# Reading a nanobody interface against holo-[acyl-carrier-protein] synthase

The target is bacterial holo-[acyl-carrier-protein] synthase: MIKGIGIDIIEIDRIGQAISKNNGFMDRIFTLNEQRLFEEKNNIMETIAGHFAAKEATAKALGTGIRNMKWKDIEILKDSLGKPYVELHNNAKTLADSMHIEQILISISHNKSNAVAQAIAI

The starting binder is a nanobody: QLQLVESGGGLVQPGGSLRLSCAASGFTFSDYWMAWVRQPHGKGLEYIAQIALHGSLAYYSDSVKGRFTISRDNAKNTLYLQMNSLKPEDTAMYYCAKSAPDSENGFAYKGQGTQVTVSS

In silico complex, binder last:
């Protein structure tokens, strides 16, 4: 049973601008584990933007947006095959449990200008 | 105990160069974004450069872009700032800072700083 759907699109250049204009953006938005994943990809902006879009899409699938949780509460990681998956923490986890969500499936794609992500809560 | 010790400042003529160093201890240096912050006398802080955990990405304020280069050596727990084509407006106390997501500015500095004075 699908309990929520979220989609988000973001301009890749906006992420570069956010980093340059907002001190501590990376450490405020992304966990250390996520930052280590980005370092493995030499911090290419497509990857970072895709993960940000996935956090937004996940927050939308939970029905609240990011309003009552922190960005780090939605952690976007990759398995051994490079497939992205979601780990929820703190308020995001509590909300998902109250909605009886067993799994959040995500997909991330990008072209040269934009990153898009979709999240499906089941 | 967290320590950030800046060095390498001094008096230099316009157009000159300086290289600043920041020796870090008391935390796992490679787990944090690092930054250089400067404060001209009687003025507010300006965050002028920041660098990713292993140096693959760096960002600069418009005031220093193209003239300054931030770098790090994680094996030596040291942050660097190469300052070229120095101008009188670069005169300031320079601090290095560690990323600190709970702080008001996203970075925290603690050292005494190192004075850079650009004057003929």

Residues are numbered sequentially along each chain, without an antibody numbering scheme. All structures and binding effects here are computed, and it would take experiments to confirm them.

The site on the target is mostly helical. It offers hydrophobic side chains such as I19, M26, L32 and I44, alongside polar Q35 and charged D27, R36 and E39. A loop adds N23 and G24. Each step makes a mutation in the binder and compares the result with the reference, the best design so far.

## Step 1: D31Q

Binder D31 rests against target L32 and forms a salt bridge with R36. Replacing it with glutamine is disfavored by the calculation. The variant has no reliable pose, but a neutral amide cannot form a salt bridge, which probably contributes to the loss.

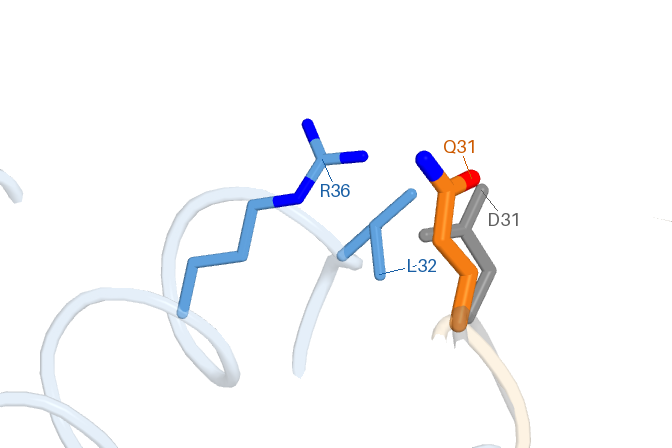
D31Q overlaid on the reference pose, with the old side chain in gray, the new one in orange, and target L32 and R36 in blue. Dashes in these pictures mark polar contacts in a single prediction; the text follows the consensus of the predictions, so the two can differ.

## Step 2: P101N

Binder P101, which lies against target D27, becomes asparagine. The result is a predicted loss, and the new contacts are uncertain. Proline's ring restricts the backbone, so removing it may loosen this binding loop.

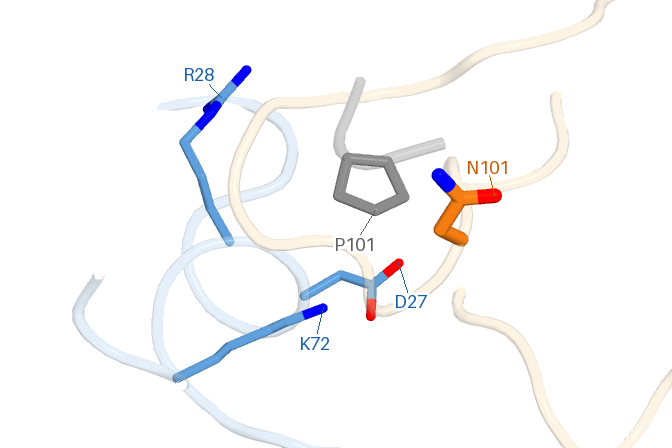
P101N overlaid on the reference pose, near target D27, R28 and K72.

## Step 3: S56A

Binder S56 hydrogen bonds to target E39 and N43 and touches N42. Alanine removes its hydroxyl, and the calculation disfavors the change. No dependable pose emerges, though the hydroxyl plausibly helps hold the loop in its present arrangement.

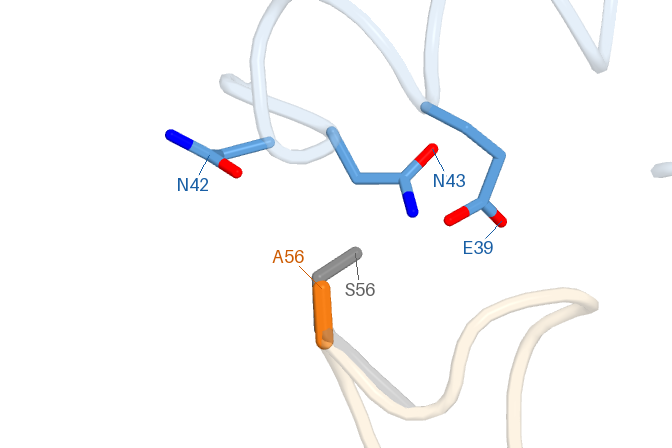
S56A overlaid on the reference pose, beside target E39, N42 and N43.

## Step 4: P101I

Isoleucine replaces binder P101 next to target D27, keeping the position nonpolar. This is a predicted loss, with no trustworthy placement of the binder. Hydrophobic character alone seems a poor substitute for proline's shape.

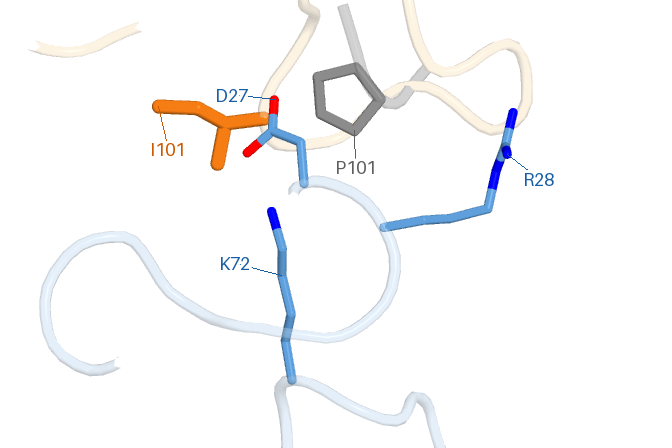
P101I overlaid on the reference pose, with target D27, R28 and K72.

## Step 5: S56D

Binder S56, the hydrogen-bond partner of target E39 and N43, becomes aspartate. The mutation is disfavored by the calculation. Its contacts are unresolved, but a carboxylate cannot donate a hydrogen bond as serine does, and it may repel E39.

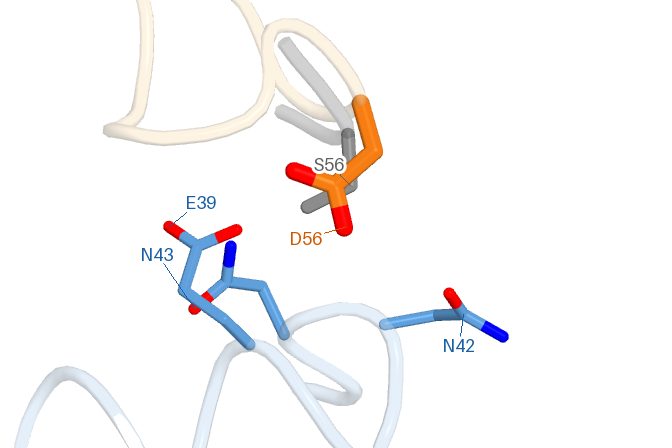
S56D overlaid on the reference pose, near target E39, N42 and N43.

## Step 6: L57F

Binder L57 touches target N43, and phenylalanine puts an aromatic ring in its place. A predicted loss leaves the starting design as the reference. The larger, stiffer group may fit poorly, though the pose is too uncertain to tell.

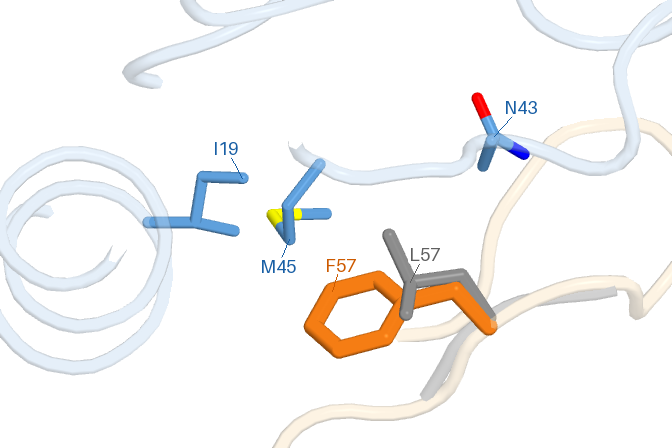
L57F overlaid on the reference pose, with target I19, N43 and M45.

## Step 7: H54L

Binder H54, which leans on target E39, becomes leucine. The predicted gain is large, and H54L is carried forward in the new reference.

L54 still packs against E39 and adds a backbone hydrogen bond to it. Binder G55 and S56 also gain backbone hydrogen bonds to E39, and S56 now packs against it. In exchange, binder L53 gives up its packing against E39, and S56 lets go of target N42 and N43. Leucine appears to let the loop settle around the glutamate, whose carboxylate is a good acceptor for backbone NH groups. A side chain can thus matter through its effect on its neighbors.

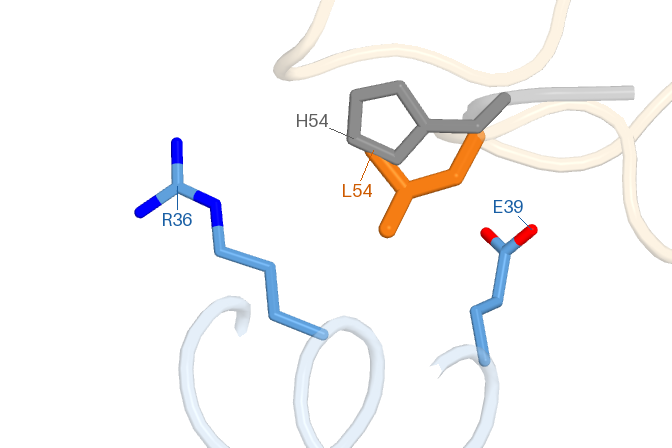
H54L beside target R36 and E39.

## Step 8: P101H

Histidine takes the place of binder P101 against target D27. The calculation strongly disfavors it and yields no reliable pose. Added bulk and a freer backbone could both contribute.

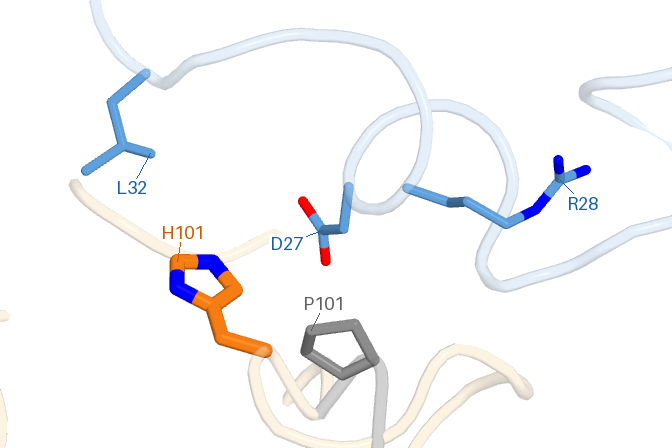
P101H with target D27, R28 and L32.

## Step 9: Q50T

In this reference, binder Q50 only grazes target I19, S20 and N23. Shortening it to threonine brings a large predicted loss and leaves the pose uncertain. Such light contacts do not explain so large an effect. Glutamine's reach may matter, or threonine's branching may disturb nearby binder residues.

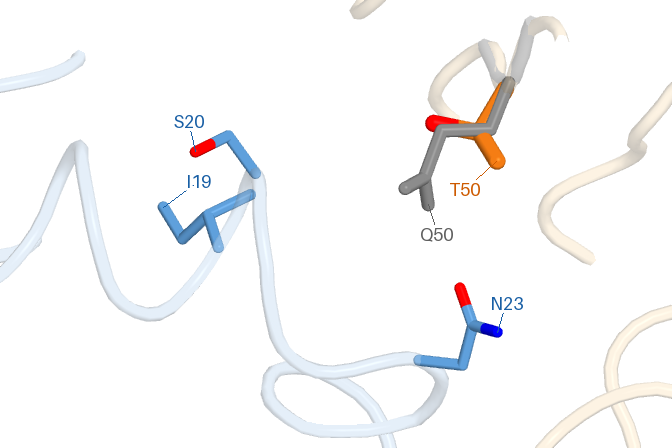
Q50T near target I19, S20 and N23.

## Step 10: S56A

Alanine replaces binder S56 again, now with L54 present. Here the serine packs against target E39 and hydrogen bonds to it through both backbone and side chain. The mutation is favored by the calculation and joins H54L in the reference.

A56 keeps the backbone hydrogen bond and the packing. In step 3, serine also bonded to target N43. With that contact gone and the backbone engaging E39, the hydroxyl may no longer repay the cost of shedding water. The same mutation can have opposite effects in different backgrounds.

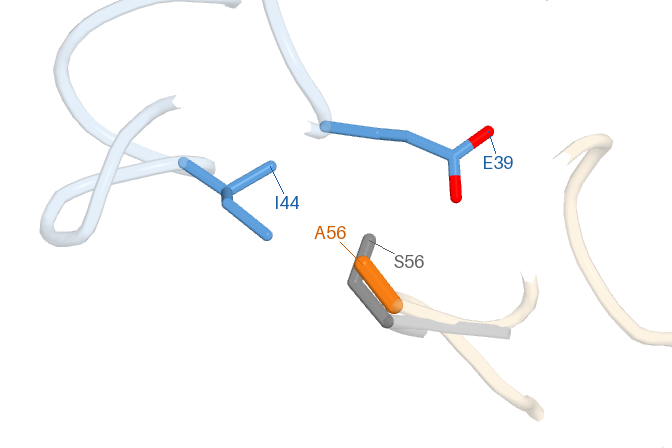
S56A with target E39 and I44.

## Step 11: D31K

Lysine reverses the charge of binder D31, which touches target L32 and pairs with R36. The outcome is a predicted loss. K31 still touches L32, but the salt bridge disappears. Together with D31Q, this suggests that the position benefits from a negative charge facing R36.

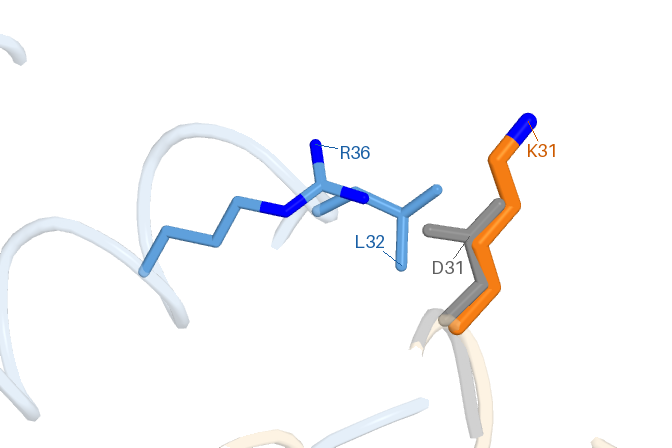
D31K beside target L32 and R36.

## Step 12: P101Y

Binder P101, in contact with target D27, becomes tyrosine. This is strongly disfavored by the calculation. Y101 lies against target L32 instead, and binder N105 loses its backbone hydrogen bond to target N23. The disturbance seems to spread along the loop.

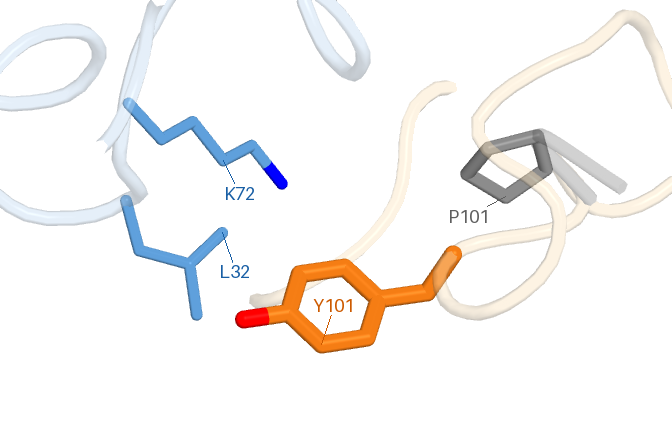
P101Y with target L32 and K72, the previous binder overlaid on the new pose.

## Step 13: F107Y

Binder F107 sits against target N23, and tyrosine adds a hydroxyl to its ring. The result is a predicted gain, so F107Y enters the reference. Y107 makes the same contact, leaving the improvement unexplained. A more polar ring may simply be better suited to lying beside asparagine.

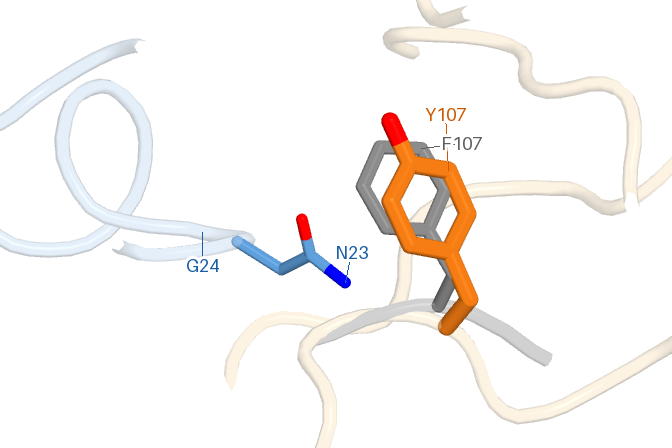
F107Y near target N23 and G24.

## Step 14: G55N

Binder G55 hydrogen bonds to target E39 through its backbone. Giving it an asparagine side chain causes a large predicted loss. N55 makes no persistent contact with the target, and binder A56 also loses its backbone bond to E39. Glycine probably permits a tight turn that larger residues adopt less easily.

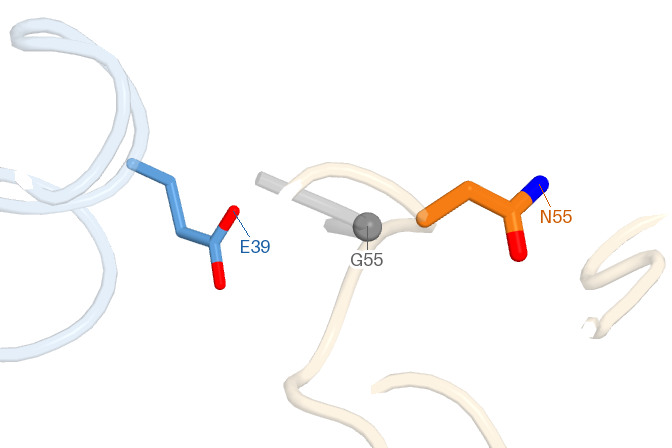
G55N beside target E39.

## Step 15: P101N

Asparagine is tried again at binder P101, which still rests on target D27. The calculation disfavors it in this background too. N101 only brushes target D27, L32 and K72, and the backbone bond between binder N105 and target N23 is lost. Every replacement tried here fits the idea that proline holds the loop in shape.

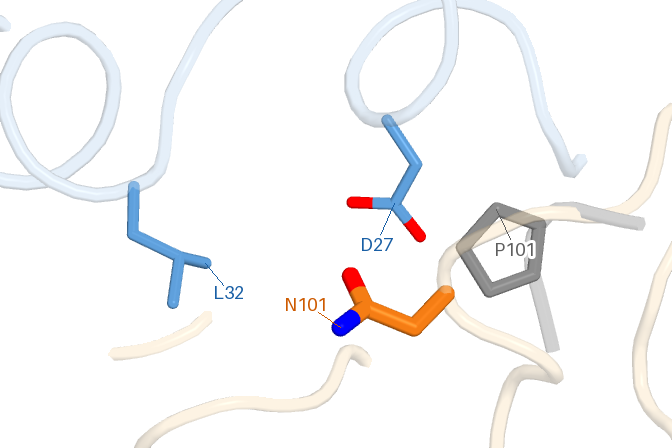
P101N with target D27 and L32.

## Step 16: G55K

Lysine replaces binder G55, placing a positive charge where the backbone bonds to target E39. The predicted loss is large. K55 keeps that bond, and binder Y47 gains contact with target N23, so the contacts do not account for the result. As with asparagine, strain in the turn is plausible, and it may outweigh any attraction to E39.

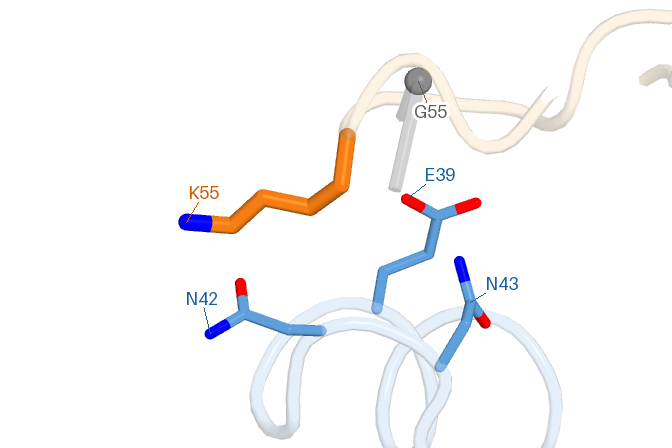
G55K near target E39, N42 and N43.

## The resulting design: H54L, S56A and F107Y

The best design overall carries H54L, S56A and F107Y. It shows a large predicted gain over the start, and its interface is modelled with confidence.

Its sequence is: QLQLVESGGGLVQPGGSLRLSCAASGFTFSDYWMAWVRQPHGKGLEYIAQIALLGALAYYSDSVKGRFTISRDNAKNTLYLQMNSLKPEDTAMYYCAKSAPDSENGYAYKGQGTQVTVSS

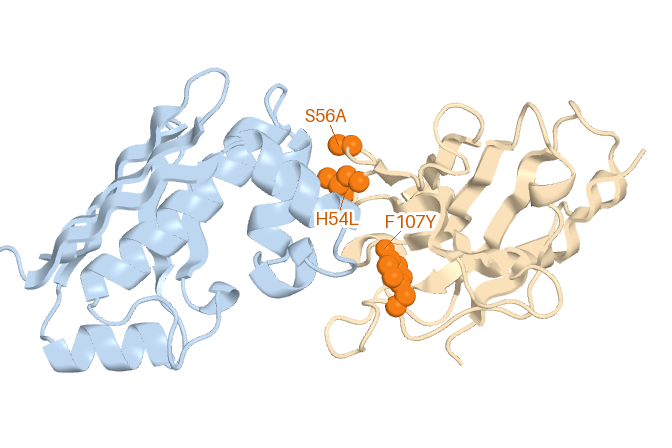
The whole final complex, with the target in pale blue, the binder in pale orange, and the side chains that differ from the start as orange spheres.

## What this target wants from a binder

The predictions favor a loop that holds target E39 with backbone hydrogen bonds from binder positions 53 to 56. That arrangement does best with leucine at 54, packed against target R36 and E39, and glycine at 55. Alanine is preferred at 56 once L54 is present.

The calculation also favors binder D31 opposite target R36, P101 against target D27, and Y107 against target N23. It prefers glutamine to threonine at binder position 50, which hydrogen bonds to N23 in the final model. Binder W33, L57 and Y59 cover hydrophobic target residues M26, I44 and I19 respectively, while binder S99 and N105 hydrogen bond to target D27 and N23. Of these supporting positions, only 57 is varied here.

The predictions argue against removing the binder's negative charge at 31, replacing G55 or P101, or enlarging L57 to phenylalanine. An acid at 56, tried only in the starting background, is also disfavored. Overall, they favor side chains that suit both the neighboring target chemistry and the shape of the binder's loops.